Antibody recognition of an archaeal Toprim domain-containing protein

The target, a Toprim domain-containing protein from Archaea: MAKRLKFRSRLFEDLSNIVDKLSAESLNGVPIIVEGKRDEEGLRRAGVKGEIIQVKSIRGLRRLFEKRDVKRVILLPDLDSEGERLTKILIQSLEGVVGEIDLSYRKRLMEFKRYGLIEMESLDKLLNRLRPVRR

The starting antibody Fv: VH: QVQLVQSGAEVKKPGASVKVSCKASGYTFTSYWMHWVRQAPGQGLEWMGYIKPAVGKANYHQNFKDRVTMTRDTSISTAYMELSRLRSDDTAVYYCARYLGVRGSDNISIPWGQGTTVTVSS VL: DIVMSQSPSSLSASVGDRVTITCKSSQSLSYGKNSVSYLAWYQQKPGKSPKLLIYWASSRASGVPDRFSGSGSGTDFTLTISSLQPEDFATYYCQQTLKDYTFGQGTKLEIK

The two are predicted to dock like this:
Amino acid sequence: MAKRLKFRSRLFEDLSNIVDKLSAESLNGVPIIVEGKRDEEGLRRAGVKGEIIQVKSIRGLRRLFEKRDVKRVILLPDLDSEGERLTKILIQSLEGVVGEIDLSYRKRLMEFKRYGLIEMESLDKLLNRLRPVRR
Amino acid sequence: QVQLVQSGAEVKKPGASVKVSCKASGYTFTSYWMHWVRQAPGQGLEWMGYIKPAVGKANYHQNFKDRVTMTRDTSISTAYMELSRLRSDDTAVYYCARYLGVRGSDNISIPWGQGTTVTVSS
Amino acid sequence: DIVMSQSPSSLSASVGDRVTITCKSSQSLSYGKNSVSYLAWYQQKPGKSPKLLIYWASSRASGVPDRFSGSGSGTDFTLTISSLQPEDFATYYCQQTLKDYTFGQGTKLEIK
Repeated sequence: MAKRLKFRSRLFEDLSNIVDKLSAESLNGVPIIVEGKRDEEGLRRAGVKGEIIQVKSIRGLRRLFEKRDVKRVILLPDLDSEGERLTKILIQSLEGVVGEIDLSYRKRLMEFKRYGLIEMESLDKLLNRLRPVRR
Repeated sequence: QVQLVQSGAEVKKPGASVKVSCKASGYTFTSYWMHWVRQAPGQGLEWMGYIKPAVGKANYHQNFKDRVTMTRDTSISTAYMELSRLRSDDTAVYYCARYLGVRGSDNISIPWGQGTTVTVSS
Repeated sequence: DIVMSQSPSSLSASVGDRVTITCKSSQSLSYGKNSVSYLAWYQQKPGKSPKLLIYWASSRASGVPDRFSGSGSGTDFTLTISSLQPEDFATYYCQQTLKDYTFGQGTKLEIK
């Protein structure tokens, strides 16, 4: 009982910290790149408040960043094999156009894959599931 | 293997210009920003600017913006830094460095060129 | 410009010593307390190009021994060498990577 509650509380705290950091970064000129509209909505429901950009096309996204002087972007494709393929494509397309490509948040979220986090659209559902139920 | 090979040492008179080249190999030249950093004898490192090889745009430190031009030739994977109206205090070693294209991996590094000594003397 | 100040400017130490070098910036090197700090540490030996040790204040670059660690946030940063080795005698520079990529003035670490 106490061991399970402590474990869930640590998972909730870790995930909450990742969301808080994503929100702070995106509010300060570090856009977050996601696959689609549902992913953006999931991040918004989880509490991410800054700029989120959906991948409409790879070439379109590259041209957007060619016009903007962006030092760093965060890549958050889904945590499945298709998301991994998209991540590699995005790195290849955006390298040299943006200053830094940040994969660290996606890497940290991979730790939550065993708890059912596959798509970014579900981030808020996992966060709510882990939330402590007693006050 | 990533390599940045710079042009050879230069001796210049005050008022002249110098153009240092940096030839990249072992990676996709247009995928990373290229920084230029200099070091006067016995002094610390001084950041001069960077160029984005993919688009040819550069960003210069305020102290150099009136005298420095950074360019590249993507067909030969080479970046250039030209400093004009040379003064004796421009005597330094000039380095190119390929900046981080950070991927959140354990293999993050910054390759540096070997340096180019520029001596400005009457 | 963001001004970077290192201390000490030089120090002498023996093999096996724990060494601490500090770096202060004139303004915060993060976009908020929950984001990364845009600070790097470099090592340079005489006649050689600099080598990246630490990026984002605390992340070790590839191939850097774990006796090197970085810490700090905001405006105050520390590079620590936990057990000094003969090959660690060099000059160390911090660099802010938030805006203009400016360097600290350097800290020369000499053998005692």

The site centred on the target's loop from Glu95 to Gly99 and the strand from Glu100 to Asp102, flanked by the stretches from Glu66 to Arg72 and from Lys21 to Val30. At the start, VH Trp33 lay against the central loop, VH Lys52 formed a salt bridge with Asp69, and the VL loops met Lys71, Arg72, Glu100 and the region around Glu25. Antibody residues carry the label VH or VL, and unlabelled residues belong to the target. Numbering runs sequentially along each chain.

All structures and outcomes described here were computed by a predictive model, and none was measured.

Design 1. The swap VL K99A, in CDR-L3, was predicted to weaken binding, and the starting design was retained. The lysine had made a hydrogen bond to target Lys71 through its backbone, which alanine could in principle also do. The variant could not be placed reliably on the target, so the cause remained unclear.

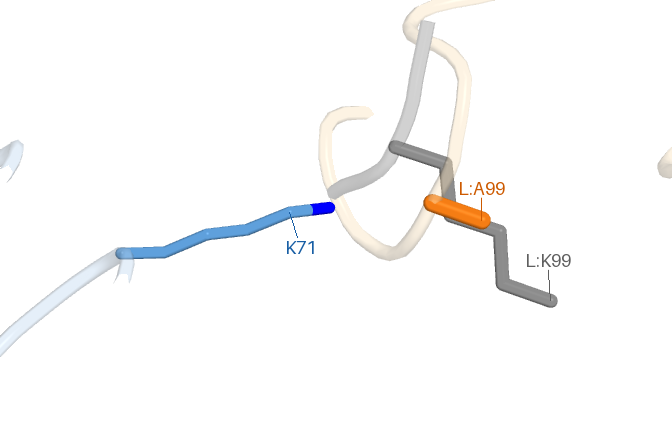
VL K99A beside target Lys71, with the old side chain in gray, the new one in orange and the target in blue. Dashes in these pictures mark polar contacts in a single prediction; a bond that most other predictions lack is treated as absent in the text.

Design 2. With VH G101L, in CDR-H3, predicted affinity rose sharply. The glycine had only grazed target Gly99 and Ile101, whereas the leucine formed backbone-to-backbone hydrogen bonds with both and rested against Glu100. VH Tyr99 gained a hydrogen bond to Glu100 and VH Asn59 to Asp69, while VL Tyr38 lost its bond to Arg72. Leucine is less flexible than glycine and probably helped hold the loop in a shape that paired with the target strand. The swap was carried forward.

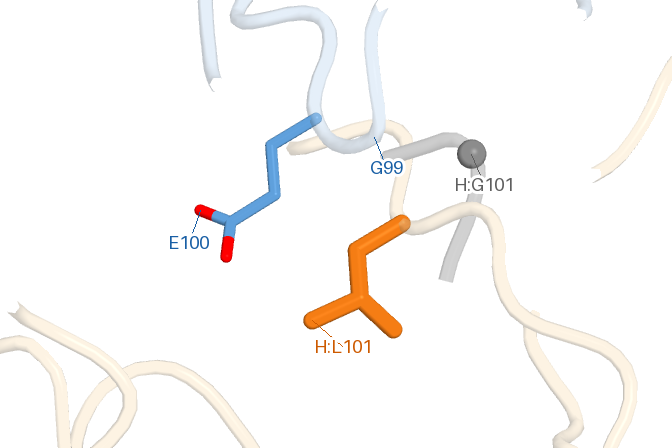
VH G101L with target Gly99 and Glu100.

Design 3. VH K52R, in CDR-H2, came out behind the best design so far in the prediction and was dropped. The lysine had combined a salt bridge to target Asp69 with a hydrogen bond to the Val97 backbone. Arginine bonded to the backbones of Phe65, Glu66, Arg68 and Val97, and VH Tyr50 gained a bond to Asp69, but the salt bridge disappeared. A well-placed charge pair was apparently worth more than the wider network.

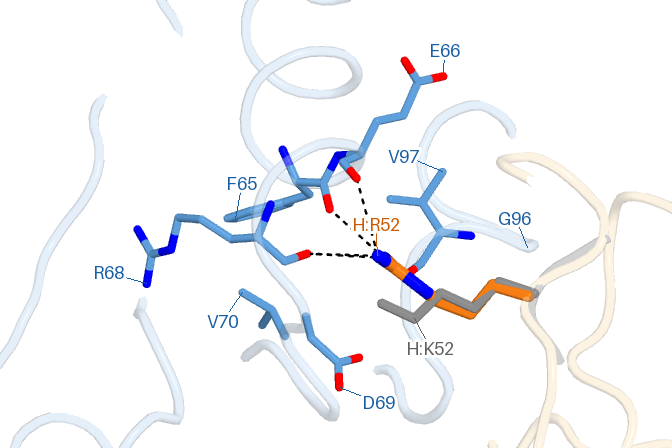
VH K52R with target Phe65, Glu66, Arg68, Asp69 and Val97.

Design 4. The design carrying VL N34S, in CDR-L1, was predicted to bind far worse and was set aside. The asparagine had made a backbone hydrogen bond to target Lys21; the shorter serine instead lay against Glu25 and bonded to it. The loop may have settled differently along this helix, although the exchange of contacts hardly explained so large a loss.

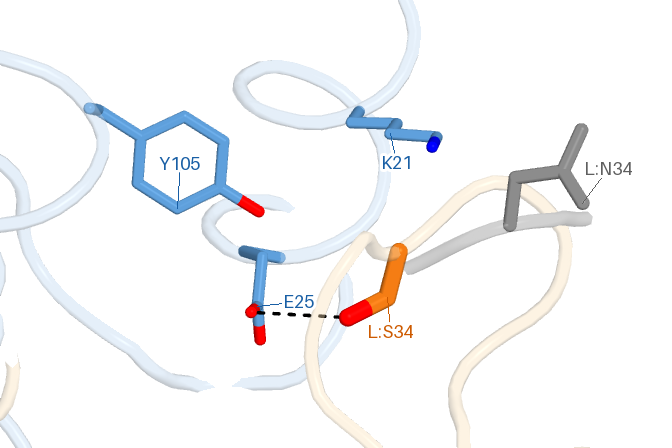
VL N34S with target Lys21, Glu25 and Tyr105, the old binder superimposed on the new pose.

Design 5. VH L100Y, in CDR-H3, made predicted affinity fall steeply and was not kept. Leucine had nestled against target Glu95 and Gly99. Tyrosine preserved those contacts, extended to Val98 and Ile101, and hydrogen-bonded to the Ile91 backbone, while VH Val102 also reached Ile91. These gains did not account for the outcome. Possibly the larger, rigid ring strained the backbone pairing next to it.

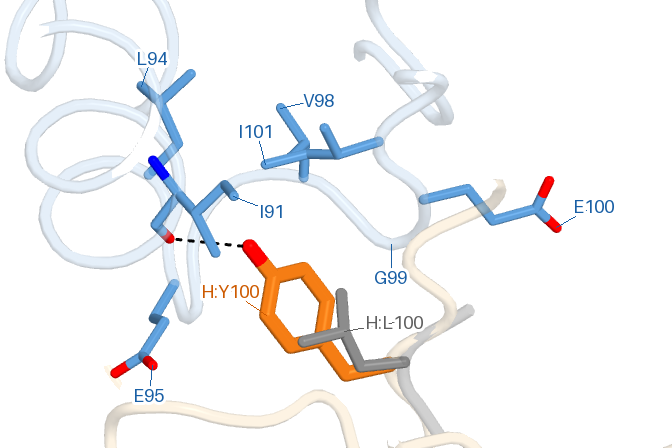
VH L100Y with target Ile91, Glu95, Val98, Gly99 and Ile101.

Design 6. VH V102I, also in CDR-H3, was predicted to strengthen binding. Like valine, isoleucine sat against target Ile101 and Leu103, and its extra carbon plausibly filled this hydrophobic patch better while preserving the branched shape that suits an extended backbone. The neighbouring VH Arg103 gained a salt bridge with Asp102, which VL Trp56 ceased to touch. This became the best design so far.

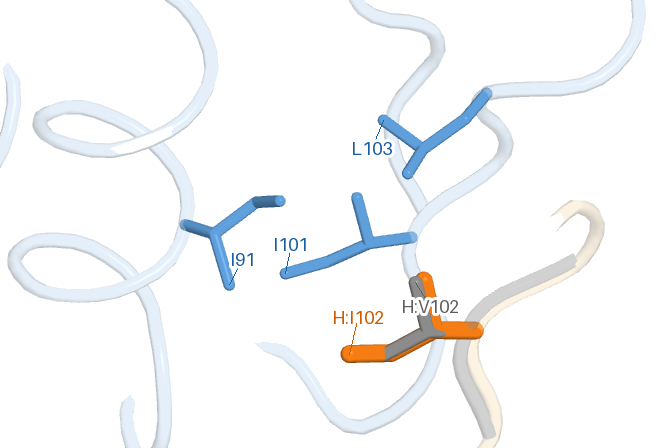
VH V102I with target Ile91, Ile101 and Leu103.

Design 7. VL T97E, in CDR-L3, left predicted binding about the same and was not adopted. Glutamate kept the threonine's backbone hydrogen bond to target Arg72 and added another to Lys71, but it also brought a negative charge close to Glu100. The new bond and the repulsion may have cancelled.

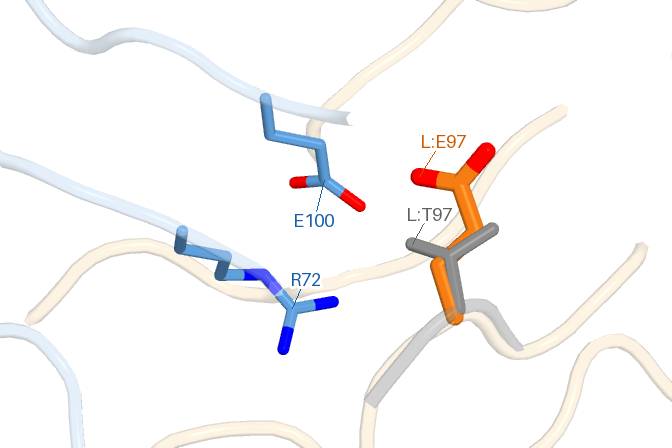
VL T97E with target Arg72 and Glu100.

Design 8. VL D100W, in the same loop, came out level in the prediction and was not retained. Aspartate had scarcely reached target Lys71. Tryptophan bonded to it through the backbone, as did VL Thr97, while VL Lys99 lost its equivalent bond. That such different side chains fared alike suggested that the side chain here contributed little to recognition.

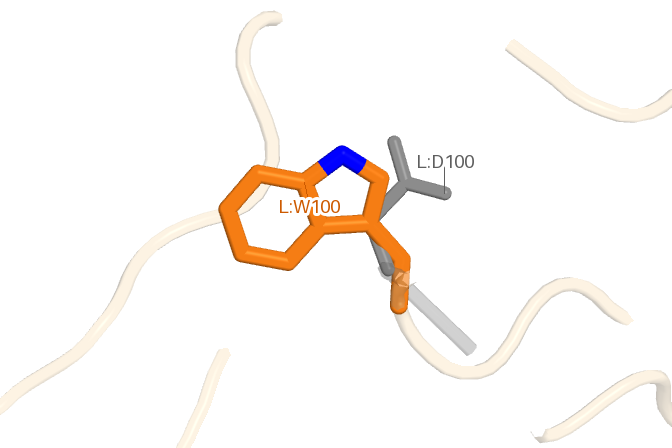
VL D100W, with no target residue near enough to be drawn.

Design 9. Predicted affinity was essentially unchanged by VL V36E, in CDR-L1, so valine stayed. Where valine had only brushed target Glu25, glutamate made a backbone hydrogen bond to it and a salt bridge with Arg108. Losses in CDR-H3 may have offset this gain: VH Tyr99 no longer lay against Glu100, VH Arg103 lost its salt bridge with Asp102, and VH Gly104 lost its bond to Lys107.

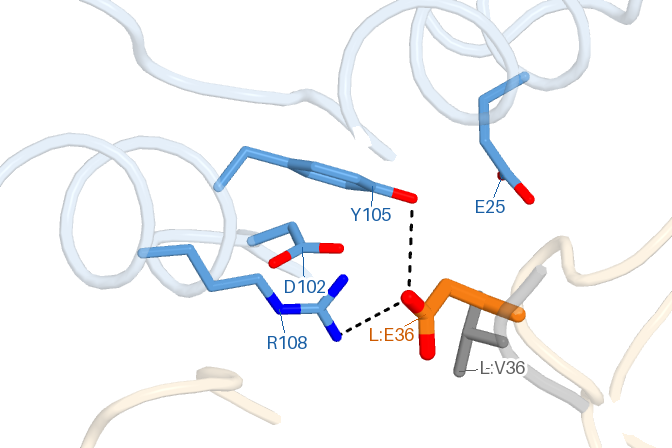
VL V36E with target Glu25, Asp102, Tyr105 and Arg108.

Design 10. VH S31K, in CDR-H1, was predicted to bind about as well as the best design so far and was not carried forward. Lysine replaced the serine's hydrogen bond to target Glu95 with a salt bridge, and the backbone pairing with Gly96 persisted. The charge pair perhaps only repaid the cost of ordering a long side chain and displacing its water.

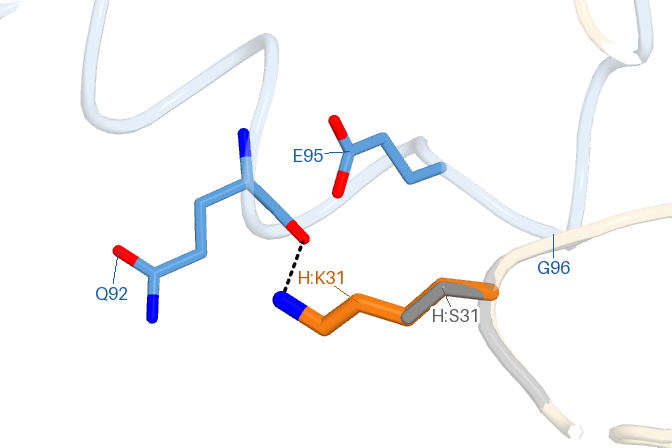
VH S31K with target Gln92, Glu95 and Gly96.

Design 11. The design with VH Y99H, in CDR-H3, was expected to be a much weaker binder and was discarded. Tyrosine had covered target Gly99 and Glu100 and hydrogen-bonded to the latter. The smaller histidine engaged only Gly99, bonding to its backbone. VH Leu101 also lost its backbone pairing with Gly99 and Ile101, which suggested that the tyrosine supported the whole arrangement. New contacts elsewhere, including a salt bridge from VH Arg103 to Glu95, did not compensate.

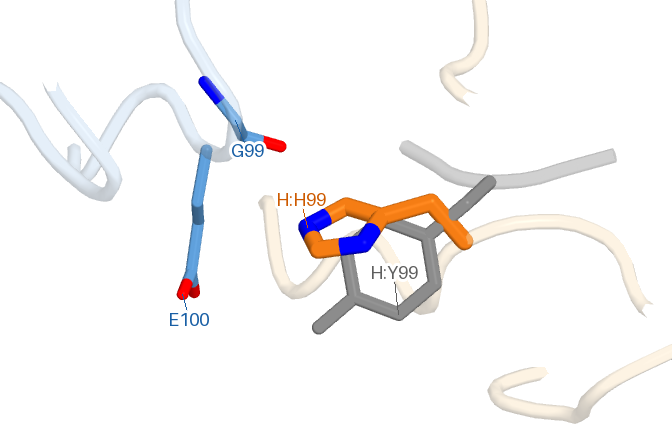
VH Y99H with target Gly99 and Glu100.

Design 12. VL Y31N, in CDR-L1, made little difference to predicted binding, and tyrosine was kept. Its ring had spread over target Ala24, Glu25, Asn28 and Val30. Asparagine covered less surface but hydrogen-bonded to Glu25 and, through its backbone, to Asn28, while VH Lys57 gained a salt bridge with Asp69. Polar contacts seemed able to stand in for the lost packing.

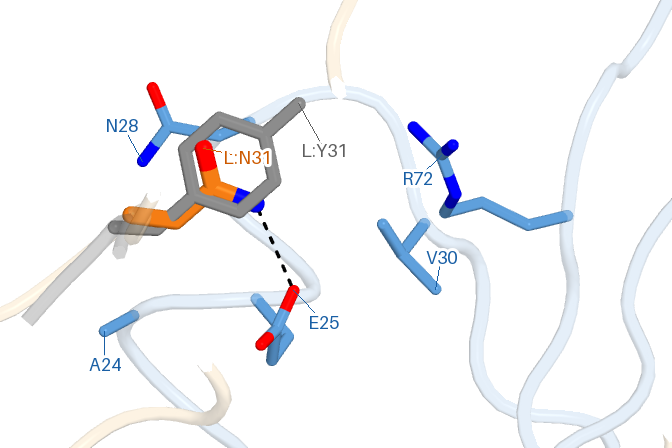
VL Y31N with target Ala24, Glu25, Asn28, Val30 and Arg72.

Design 13. VH I102F, in CDR-H3, was predicted to weaken binding greatly, so isoleucine remained. It had fitted against target Ile101 and Leu103, whereas the phenylalanine variant had no dependable placement from which to read contacts. Since isoleucine ranked above both valine and phenylalanine, the patch probably accepted a modest increase in aliphatic bulk but not an aromatic ring.

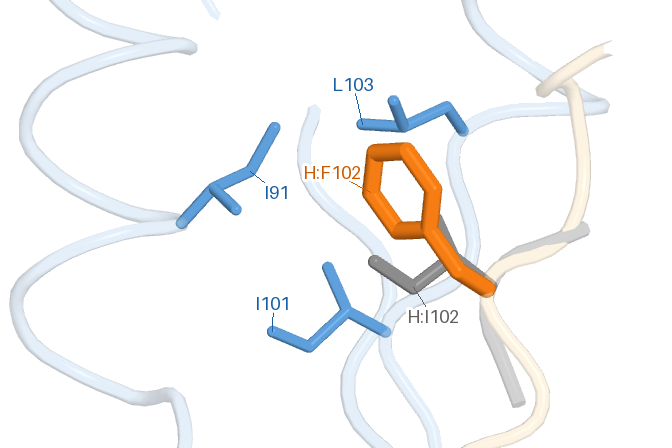
VH I102F with target Ile91, Ile101 and Leu103.

Design 14. Predicted affinity fell with VH Y50F, in CDR-H2, and the swap was dropped. Tyrosine had made only glancing contact with target Asp69 and Lys71, and phenylalanine had no consistent partner. VH Lys57 gained a salt bridge with Asp69, but the links from VH Arg103 to Asp102 and from VH Gly104 to Lys107, a salt bridge and a hydrogen bond, were lost. The hydroxyl may have suited these charged surroundings, though its direct contacts explained little.

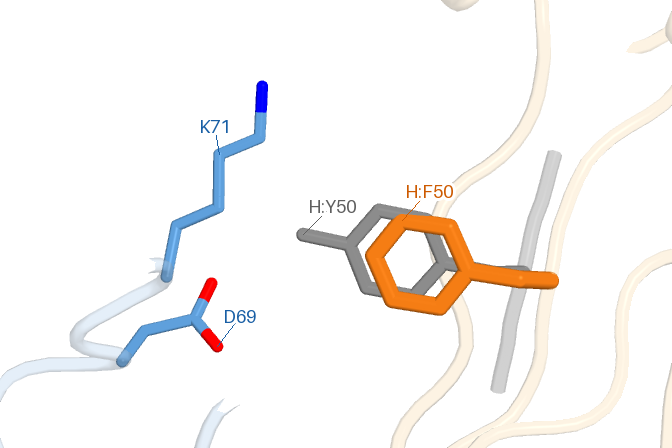
VH Y50F with target Asp69 and Lys71.

Design 15. VL T97H, in CDR-L3, came out ahead in the prediction. Histidine kept the backbone hydrogen bond to target Arg72 and also reached Glu100, lying against it and bonding to it. VL Tyr31 gained a bond to Arg72, while VL Trp56 lost its bond to Glu100 and VL Asn34 its bond to Lys21. Threonine had not engaged Glu100 and glutamate had brought a like charge, so a donor with sufficient reach was the likely advantage. This became the best design so far.

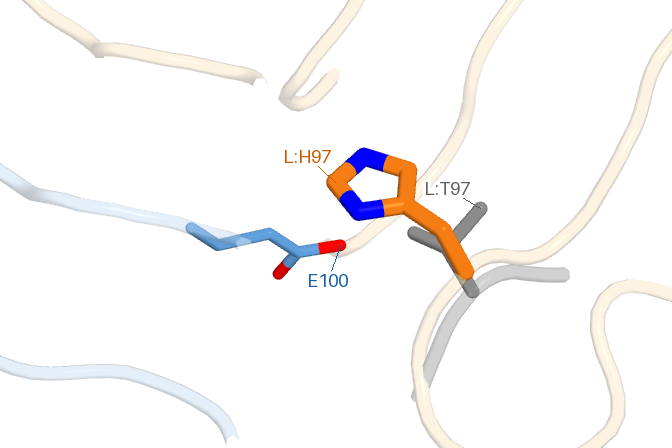
VL T97H with target Glu100.

Design 16. With VH R103P, in CDR-H3, predicted affinity held roughly steady, and arginine stayed. Proline gave up the salt bridge with target Asp102, the side-chain bond to Ser104 and the backbone bond with Ile101, yet still touched Asp102 and paired with the backbones of Leu103 and Ser104. Elsewhere VH Tyr99 lost hold of Glu100, while VH Ser31 and VL Asn34 regained bonds to Glu95 and Lys21. Those gains, or proline's rigidity, may have balanced the losses.

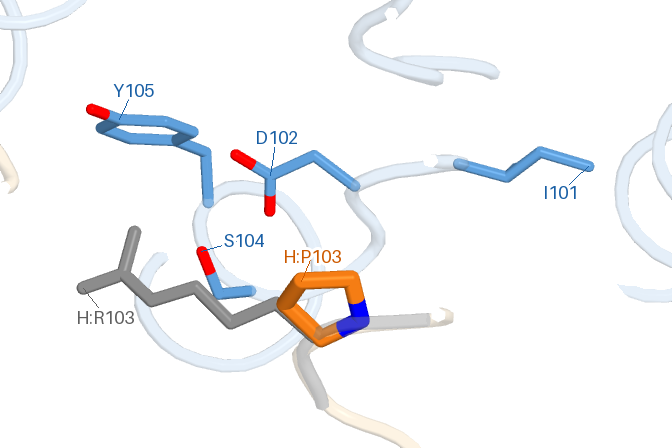
VH R103P with target Ile101, Asp102, Ser104 and Tyr105.

Design 17. VL G32A, in CDR-L1, was predicted neither to strengthen nor to weaken binding appreciably and was not adopted. Glycine and alanine both merely skimmed target Ala24, so the added methyl group apparently found little to grip. VH Leu100 lost contact with Glu95 at no evident cost.

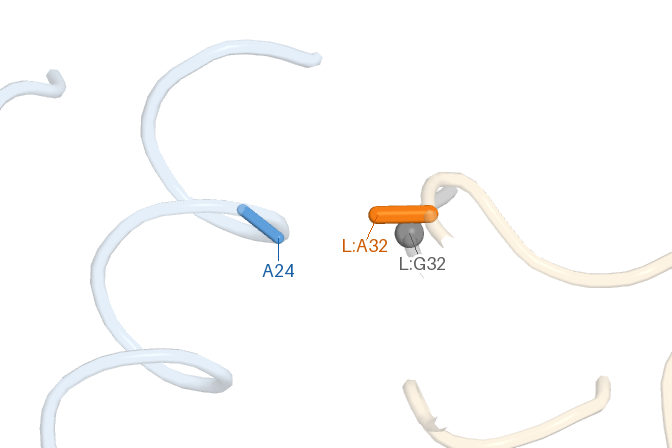
VL G32A with target Ala24.

The best design overall was design 15, which combined VH G101L, VH V102I and VL T97H. It was predicted to bind far better than the start, and its interface was modelled with confidence.

Its sequence: VH: QVQLVQSGAEVKKPGASVKVSCKASGYTFTSYWMHWVRQAPGQGLEWMGYIKPAVGKANYHQNFKDRVTMTRDTSISTAYMELSRLRSDDTAVYYCARYLLIRGSDNISIPWGQGTTVTVSS VL: DIVMSQSPSSLSASVGDRVTITCKSSQSLSYGKNSVSYLAWYQQKPGKSPKLLIYWASSRASGVPDRFSGSGSGTDFTLTISSLQPEDFATYYCQQHLKDYTFGQGTKLEIK

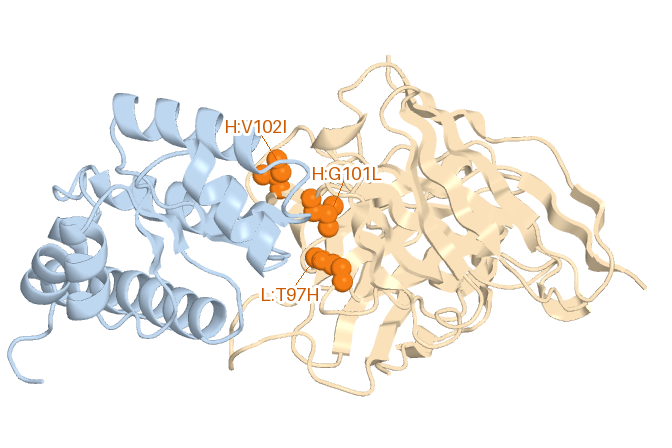
The whole final complex, with the target in pale blue, the binder in pale orange and the side chains that differ from the start as orange spheres.

Above all, the predictions favored a CDR-H3 that paired backbone to backbone with the target from Gly99 to Ser104. That arrangement did best with tyrosine at VH 99, leucine at VH 100, leucine in place of glycine at VH 101, and isoleucine at VH 102 against Ile101 and Leu103. Around this core, the preferred design had VH Trp33 on the central loop, lysine at VH 52 paired with Asp69, tyrosine at VH 50, asparagine at VL 34, and histidine at VL 97 as a hydrogen-bonding partner for Glu100.

The swaps tried at VH 31 and 103 and at VL 31, 32, 36 and 100 were tolerated, and an added salt bridge did not in itself raise predicted affinity. The predictions ran most strongly against aromatic rings at VH 100 and 102, histidine at VH 99 and serine at VL 34, and also against arginine at VH 52, phenylalanine at VH 50 and alanine at VL 99. They favored side chains sized to fit along the target strand over those that simply touched more of the target.